A site built partly from helices and partly from loops asks a binder to do two things at once: cover exposed nonpolar side chains, and make up for the water it displaces from the backbone and charged groups between them. NADH-quinone oxidoreductase subunit NuoB presents such a site to an antibody Fv. Nothing here was measured, and all structures and effects on binding are computed predictions.

The target sequence is: MVNPLTYVFRSKVTEKFEFSDIELEALGSELKAEVNQVFGHSLAIRELDSGSDNSTEIEISNLGTPHYDVERFGISFVASPRHADVLLVTGAVTLNMAEAVLKTYEAMPAPKFVVAVGDDACNGGIYRGSYAVLGGVDKILPVDIKIPGNPPSPKEILRGIFALVKKASG

The starting Fv is: VH: EVQLVQSGAEVKKPGASVKVSCKASGYDVKFSLMHWVRQAPGQGLEWIGGINPLLDKTVYRRKFQGRVTMTADTSTSTVYMELSSLRSEDTAVYYCARSQDSGDFDVWGQGTLVTVSS VL: DVQVTQSPSSLSASVGDRVTITCRSSQSVDDPNVISTLSWYLHKPGKAPQLLIYEISKRASGVPDRFSGSGSGTDFTLTISSLQPEDFATYYCMQFYGDSHTFGQGTKVEIK

Modelled complex:
């Protein structure tokens, strides 16, 4: 499926001008407004990763770089589950990962949401079907949003977070 | 400390069933795999199968398919293996063993002697 | 079906000897489509088996450094650099391959 937010404006007069940054700012501003309306504070995200999907982990870290700087869009990454609204999971769900996911989720205050990012977290990748390795995160928790990709782009991740916030608003 | 404690020795007749228990302590049985391994007299170690208690999923070695059932009771931290239609060649010491994501059997029970004789 | 063969089936050795046991599998641990590794166990009569080596070459907790594992692909080796009296036992390799676990037939190390 073609992602409409990756569409680049094509103009013969302004071919050096990249409208993808305009799309990012529009999405981010809309996200900030919706987060404020739904939560009344910045959206606090607790990331858990198995280390098996480094490319997705890198794309998530790019959200904090100067190019994206998603904190200005009302997103913060937190270390404590007690302050988190969202549990964000990357990588294959191993037995050790499953324990961490379940314990972290149980420690989070309501309302709380789960987002799976990357193909491994969404469906298990090459580990799918083994009795020793769980499939996607949805095998152990209700998953509110799946953001597939190998890896998904930072913009795709932001769109998934926006979809989550819209879902939370009802 | 992590421990696996098995039920006591059993003497059975051919055609009967045996159910061996393995009680875990020192860790949450739900987040590890449990395996059953046996050794018949004069023979080597033989893997029978394993269970993922979190998903209640099992895998059995083909040789035992249809005769073995493994179950877990996470509330009592106990895993069970039931072997049916016993034959004299099923006489063995049966071990439970834990594995985690690395696939090695790092903790073993003390063993349960099952003797099948007429 | 995974087949795992150890060599030799038995050996006699004296305290202080260097002992080498080999393990060969029909399935490579390097298969990119299947999670797999190889481990080694020590087993004495009347006792539970004991993990010695996991992930081919890593010593388990409390295992003396005279034990070492090596190998890749389908061929693996357990080495005991200087045999001690407590090392007379039967040794097994085991391959984890996908959902399957397969022990070698064992190698009995006896006192000469």
């Amino acid at each position: 499926m073609v992602n409409p937010l990756t569409y680049v404006f094509r103009s013969k007069v302004t071919e050096k001008f990249e409208f993808s940054d305009i799309e990012l700012e529009a999405l981010g501003s809309e996200l900030k407004a919706e987060v404020n309306q739904v939560f009344g504070h910045s959206l606090a995200i607790r990331e858990l990763d198995s280390g098996s999907d480094n490319s997705t982990e890198i794309e998530i870290s790019n959200l904090g770089t100067p190019h994206y700087d998603v904190e200005r869009f009302g997103i913060s990454f937190v270390a404590s589950p007690r302050h988190a609204d969202v549990l964000l999971v990357t990588g294959a769900v191993t037995l050790n990962m499953a324990e961490a996911v379940l314990k972290t989720y149980e420690a989070m205050p309501a309302p709380k949401f789960v987002v799976a990012v990357g193909d491994d977290a969404c469906n298990g990748g090459i580990y799918r079907g083994s009795y020793a390795v769980l499939g996607g995160v949805d095998k152990i928790l209700p998953v509110d949003i799946k953001i597939p990709g190998n890896p998904p782009s930072p913009k795709e991740i932001l769109r998934g977070i926006f979809a989550l916030v819209k879902k939370a608003s009802g | 400390e992590v421990q696996l404690v098995q039920s006591g020795a059993e003497v059975k007749k051919p055609g009967a069933s045996v159910k061996v228990s393995c009680k875990a302590s020192g860790y949450d049985v739900k987040f590890s795999l449990m395996h059953w391994v046996r050794q018949a007299p004069g023979q080597g170690l033989e893997w029978i199968g394993g269970i993922n208690p979190l998903l209640d999923k099992t895998v059995y070695r083909r040789k035992f398919q249809g005769r073995v059932t493994m179950t877990a009771d996470t509330s009592t931290s106990t895993v069970y293996m039931e072997l049916s239609s016993l034959r004299s060649e099923d006489t063995a010491v049966y071990y439970c063993a834990r594995s985690q994501d690395s696939g090695d059997f790092d903790v073993w029970g003390q063993g349960t002697l099952v003797t099948v004789s007429s | 079906d995974v087949q795992v063969t150890q060599s030799p089936s038995s050996l006699s050795a004296s305290v202080g000897d260097r002992v080498t046991i080999t393990c060969r599998s029909s399935q490579s641990v390097d298969d990119p489509n299947v999670i797999s590794t190889l481990s080694w166990y020590l087993h004495k009569p009347g006792k539970a088996p004991q993990l010695l080596i996991y992930e081919i070459s890593k010593r388990a907790s409390g295992v003396p450094d005279r034990f070492s594992g090596s190998g890749s692909g389908t061929d693996f080796t357990l080495t005991i650099s200087s045999l001690q009296p407590e090392d007379f036992a039967t040794y097994y390799c085991m391959q984890f391959y996908g959902d399957s676990h397969t022990f070698g037939q064992g190698t009995k190390v006896e006192i000469k």

Numbering is sequential along each chain. HC and LC mark the antibody's heavy and light chains, and residues without a prefix belong to the target. Each variant is compared with the parent sequence, the best design up to that point.

HC Gly103Leu raises computed binding. The glycine in CDR-H3 has no lasting contact with the target, whereas the leucine just reaches Ala132. Added nonpolar surface may help, though so light a touch explains little. The mutation enters the parent sequence.

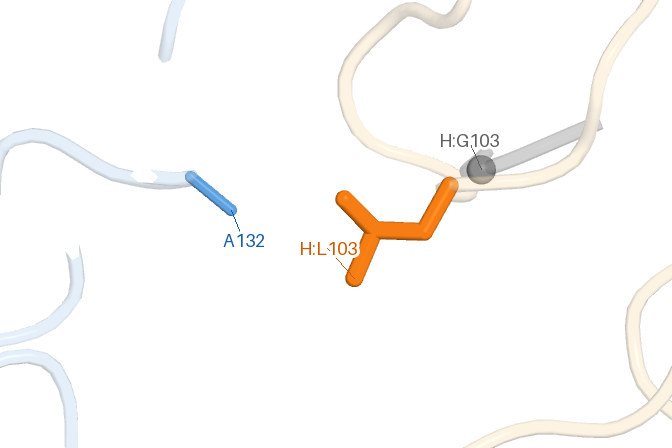
HC Gly103Leu beside Ala132, with the old side chain in gray, the new one in orange and the target in blue. Dashes in these pictures mark polar contacts in a single prediction; the discussion ignores those that don't recur across predictions.

With HC Asp101His, computed binding goes down. The CDR-H3 aspartate lies against Thr94 and Leu95 and forms hydrogen bonds to the Asn96 side chain and the backbone of Leu95 and Asn96. Histidine only grazes Asn96, probably because its ring cannot replace a compact carboxylate as a hydrogen-bond acceptor. The aspartate stays.

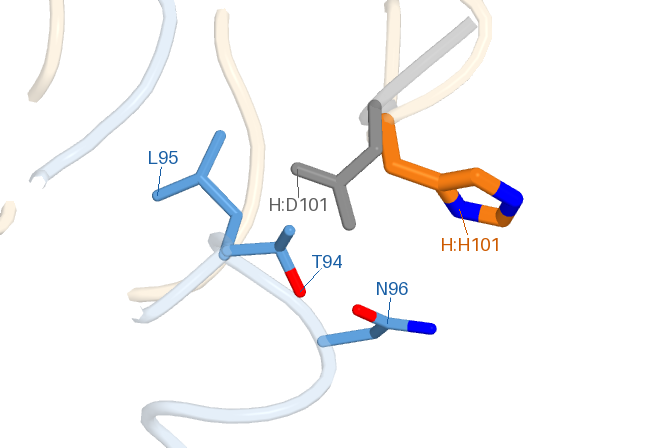
HC Asp101His with Thr94, Leu95 and Asn96.

HC Gly50Phe + HC Leu54Met + HC Leu103Val sends computed binding sharply down and is discarded. In the parent sequence, HC Gly50 brushes Tyr131, HC Leu54 rests on Leu134 and Ile140, and HC Leu103 skims Ala132. The variant cannot be placed reliably on the target. Phenylalanine might crowd Tyr131, but no single mutation can be blamed.

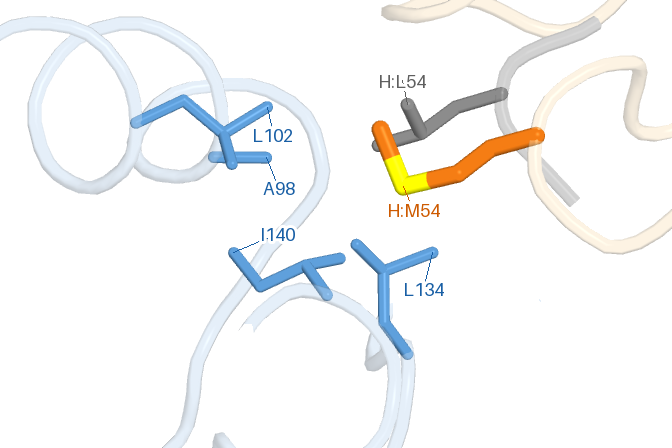
HC Leu54Met with Ala98, Leu102, Leu134 and Ile140.

For HC Leu33Tyr, in CDR-H1, computed binding goes up. Leucine offers only nonpolar contact with Leu95 and Ala132. Tyrosine presses against Leu95 and Tyr131 and also hydrogen-bonds to the backbone of Tyr131 and Ala132, so it appears to serve both the greasy and the polar parts of the site. Nearby, HC His35 gains contact with Tyr131, while HC Asn52 loses its bond to that residue's backbone. The tyrosine is kept.

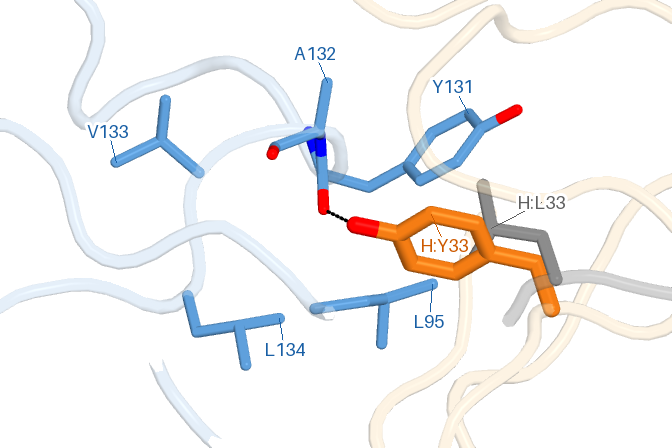
HC Leu33Tyr with Leu95 and the loop from Tyr131 to Leu134.

HC Lys57Glu + HC Gln100Gly + LC Gly98Lys increases computed binding. HC Lys57 has no stable partner, but glutamate at this CDR-H2 position forms a salt bridge with Lys139. HC Gly100 gives up a marginal contact with Leu95, and LC Lys98 preserves a backbone hydrogen bond to Ser130. The charge pair is the most plausible cause, although it is not tested alone. All three mutations carry forward.

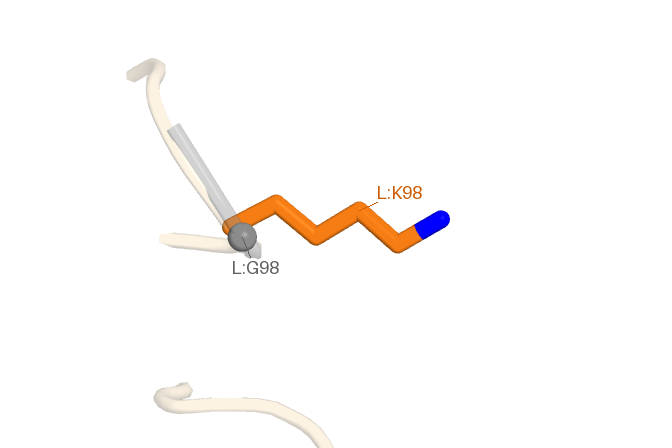
LC Gly98Lys, with no target residue near enough to be drawn.

LC Phe96Val lowers computed binding. The CDR-L3 phenylalanine leans on Tyr131, and the shorter valine holds no contact. HC Tyr33 also loses its bond to the Ala132 backbone, which suggests that the phenylalanine helps seat this target loop. The parent sequence is unchanged.

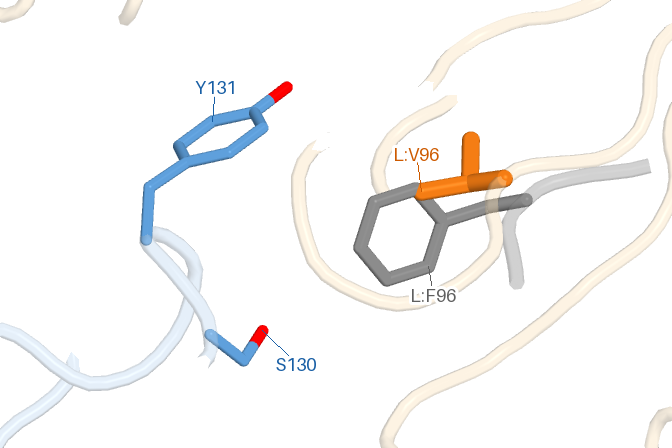
LC Phe96Val with Ser130 and Tyr131.

After HC Tyr33Asn, computed binding falls. Asparagine touches Ala132 and still bonds to its backbone, but the ring's packing against Leu95 and Tyr131 is gone. HC Asn52 takes over the bond to the Tyr131 backbone, apparently without making up the loss. Tyrosine remains in place.

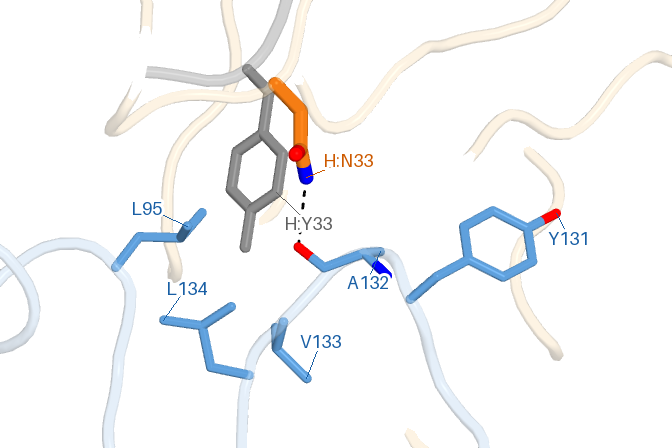
HC Tyr33Asn with Leu95, Tyr131, Ala132, Val133 and Leu134.

The variant HC Tyr33Asn + LC Thr37Val + LC His101Phe also takes computed binding down and is set aside. The asparagine behaves as before, and LC position 37 has no steady contact with either side chain. LC His101, in CDR-L3, both touches Tyr131 and hydrogen-bonds to it, whereas phenylalanine hardly meets it. Since the asparagine is unfavorable alone, the share of the LC mutations is unclear.

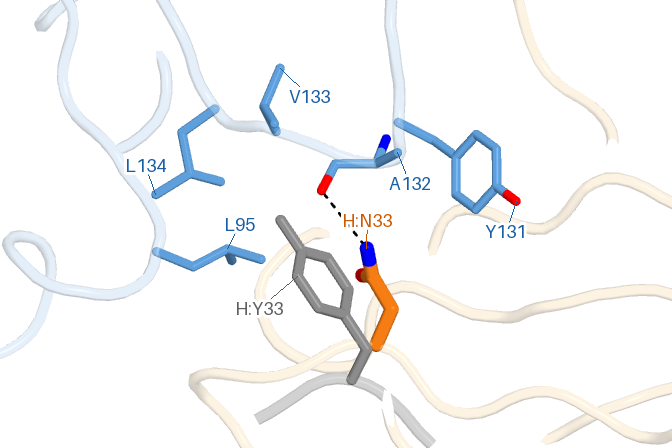
HC Tyr33Asn in the triple variant, with Leu95 and Tyr131 to Leu134.

HC Asn52Ile leaves computed binding about level. This CDR-H2 position exchanges contact with Leu95 for contact with Leu134. LC Lys98 gains a backbone bond to Tyr131 as HC Tyr33 loses its bond to Ala132, so gains and losses may cancel. The mutation is not adopted.

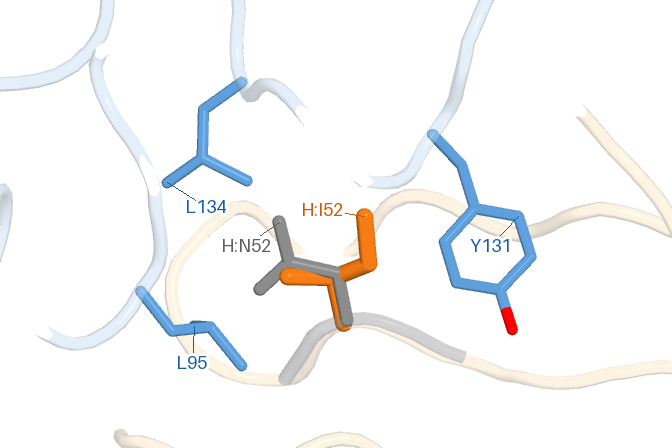
HC Asn52Ile with Leu95, Tyr131 and Leu134.

With HC Tyr33Val, computed binding drops steeply. Valine still meets Tyr131, but it misses Leu95 and its side chain cannot bond to the loop backbone. The salt bridge from HC Glu57 to Lys139 and a hydrogen bond from HC Asp101 to Thr94 also disappear, as though the whole interface shifts around the small residue. The parent sequence stands.

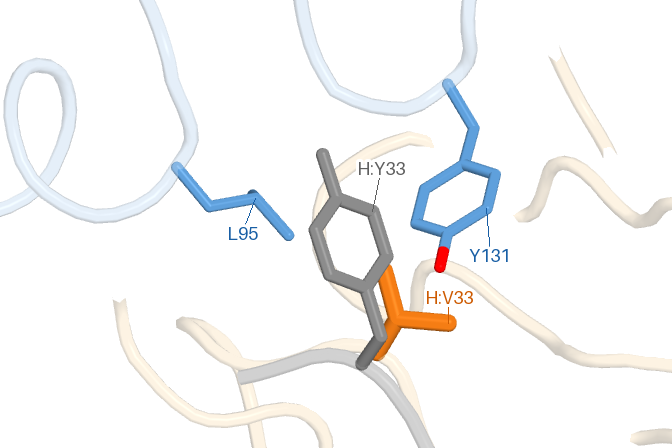
HC Tyr33Val with Leu95 and Tyr131, the old binder superimposed on the new pose.

LC Asn33Asp makes no appreciable difference to computed binding. In CDR-L1, aspartate sits more snugly against Ile126 than asparagine does, but a carboxylate probably gains little from a hydrocarbon neighbor. Asparagine is retained.

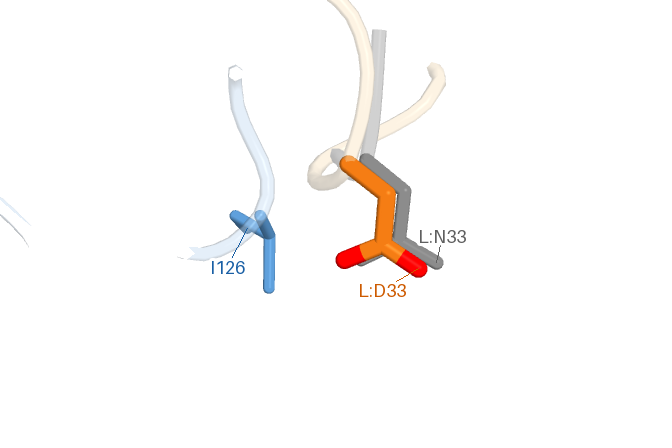
LC Asn33Asp beside Ile126.

HC Asn52Met + HC Gly100Gln brings a large fall in computed binding and is rejected. Methionine keeps the contact with Leu95 and adds Leu134, while the restored glutamine finds no lasting partner. HC Leu103 loses the contact it has acquired with Tyr131, but these modest changes do not explain the size of the fall.

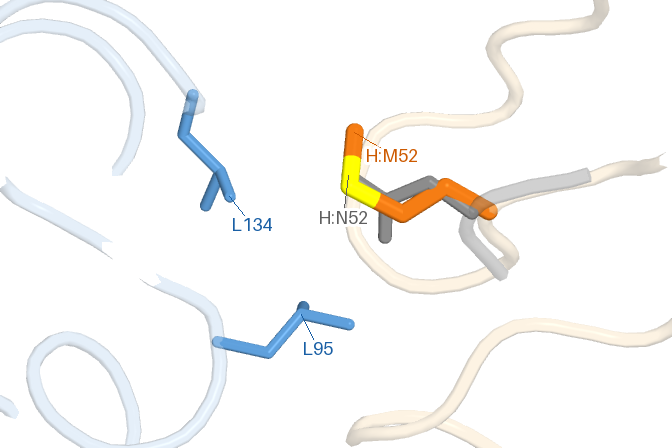
HC Asn52Met with Leu95 and Leu134.

HC Tyr33Ile reduces computed binding. Isoleucine covers Leu95, Tyr131 and Ala132 but makes no hydrogen bonds to them. Asparagine keeps a bond with less packing and isoleucine keeps packing without bonds, so the position seems to need both. Tyrosine is again retained.

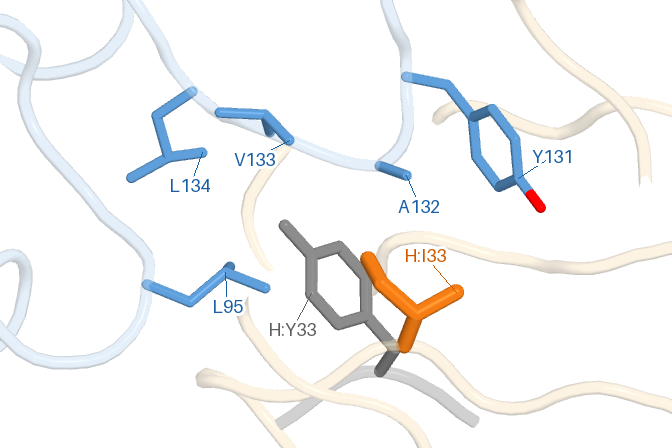
HC Tyr33Ile with Leu95 and the loop from Tyr131 to Leu134.

For HC Tyr33Asn + LC His101Phe, computed binding goes down. The asparagine holds only Ala132, and the phenylalanine grazes Tyr131 without the histidine's hydrogen bond. A looser grip on Tyr131 is the likely cost, and the loss occurs without LC Thr37Val. Neither mutation is kept.

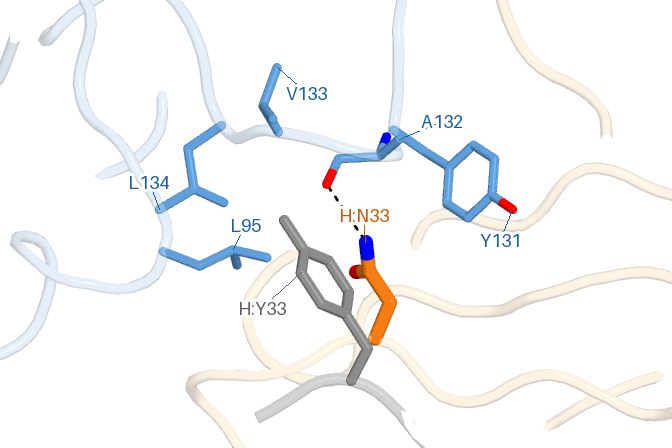
HC Tyr33Asn in the double variant, with Leu95 and Tyr131 to Leu134.

HC Val29Ile + HC Leu55Ile moves computed binding up. HC position 29 has no steady target contact before or after, and HC Ile55 lies against Leu134 and Lys139 as leucine does. Around them, HC Leu54 trades Leu95 for Ile140, and HC Asp101 regains Leu95. A subtle resettling of the CDRs may be responsible, but the contacts do not single out either mutation. Both join the parent sequence.

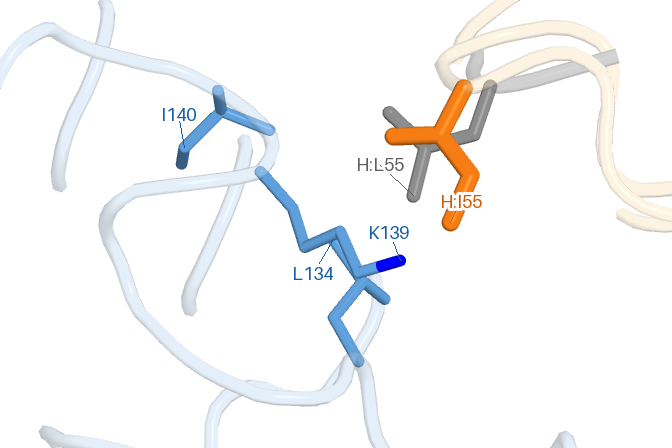
HC Leu55Ile with Leu134, Lys139 and Ile140.

With LC Thr37Leu + LC His101Phe, computed binding declines, and the pair is dropped. LC position 37 still has no stable contact. Phenylalanine packs against Tyr131 here but cannot hydrogen-bond to it, and HC Leu103 slips off the same residue. This points to a role for the histidine's polar ring, although an indirect effect of LC Leu37 cannot be excluded.

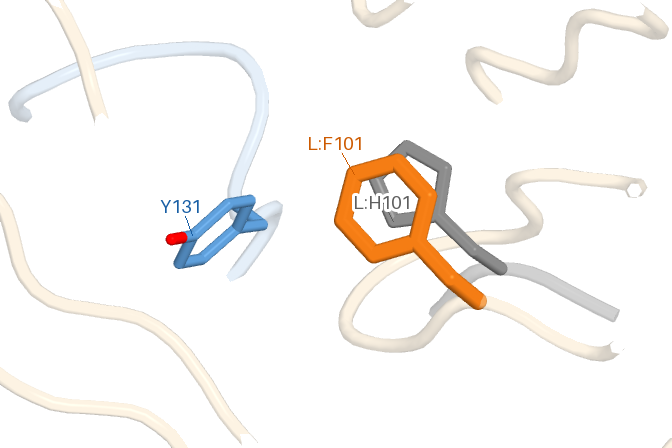
LC His101Phe beside Tyr131.

HC Tyr33Asn + HC Glu57Lys drives computed binding far down and is not carried forward. Asparagine again engages only Ala132. Lysine reaches Tyr131 and the Gly129 backbone, but the salt bridge to Lys139 is lost, and HC Leu103 leaves Tyr131 and Ala132. The drop exceeds that for the asparagine alone in an earlier parent sequence, which supports a contribution from the charge pair.

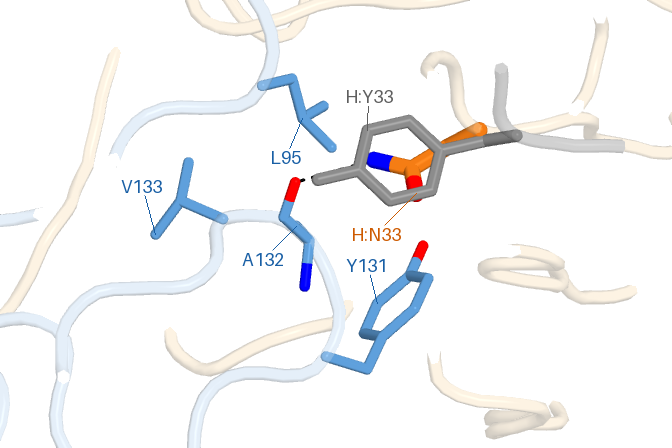
HC Tyr33Asn with Leu95, Tyr131, Ala132 and Val133.

The best design carries HC Val29Ile + HC Leu33Tyr + HC Leu55Ile + HC Lys57Glu + HC Gln100Gly + HC Gly103Leu + LC Gly98Lys. Its computed binding is far above that of the starting Fv, and its interface is predicted with confidence.

Its sequence is: VH: EVQLVQSGAEVKKPGASVKVSCKASGYDIKFSYMHWVRQAPGQGLEWIGGINPLIDETVYRRKFQGRVTMTADTSTSTVYMELSSLRSEDTAVYYCARSGDSLDFDVWGQGTLVTVSS VL: DVQVTQSPSSLSASVGDRVTITCRSSQSVDDPNVISTLSWYLHKPGKAPQLLIYEISKRASGVPDRFSGSGSGTDFTLTISSLQPEDFATYYCMQFYKDSHTFGQGTKVEIK

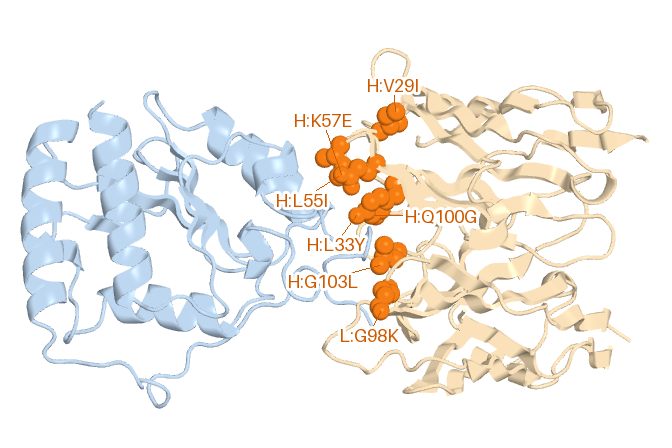
The whole final complex, with the target in pale blue, the binder in pale orange and the side chains that differ from the start as orange spheres.

The predictions favor a binder that surrounds Tyr131 and satisfies the backbone beside it. Tyrosine at HC 33 does both while covering Leu95. HC His35, HC Val59, HC Leu103, LC Phe96 and LC His101 complete the enclosure, with an aromatic ring preferred at LC 96 and, less certainly, a hydrogen-bonding ring at LC 101. The stretch from Thr94 to Asn96 suits a small carboxylate at HC 101, and Lys139 appears to call for an acid at HC 57. Nonpolar side chains at HC 31, 54 and 55 cover Leu102, Ile140 and Leu134, respectively.

The predictions argue against small or purely aliphatic residues at HC 33, histidine at HC 101 and valine at LC 96. Combinations that put phenylalanine at HC 50, methionine at HC 52 or lysine back at HC 57 also fare badly. Across this site, computed binding tends to be highest where close packing comes with a partner for the polar groups it covers.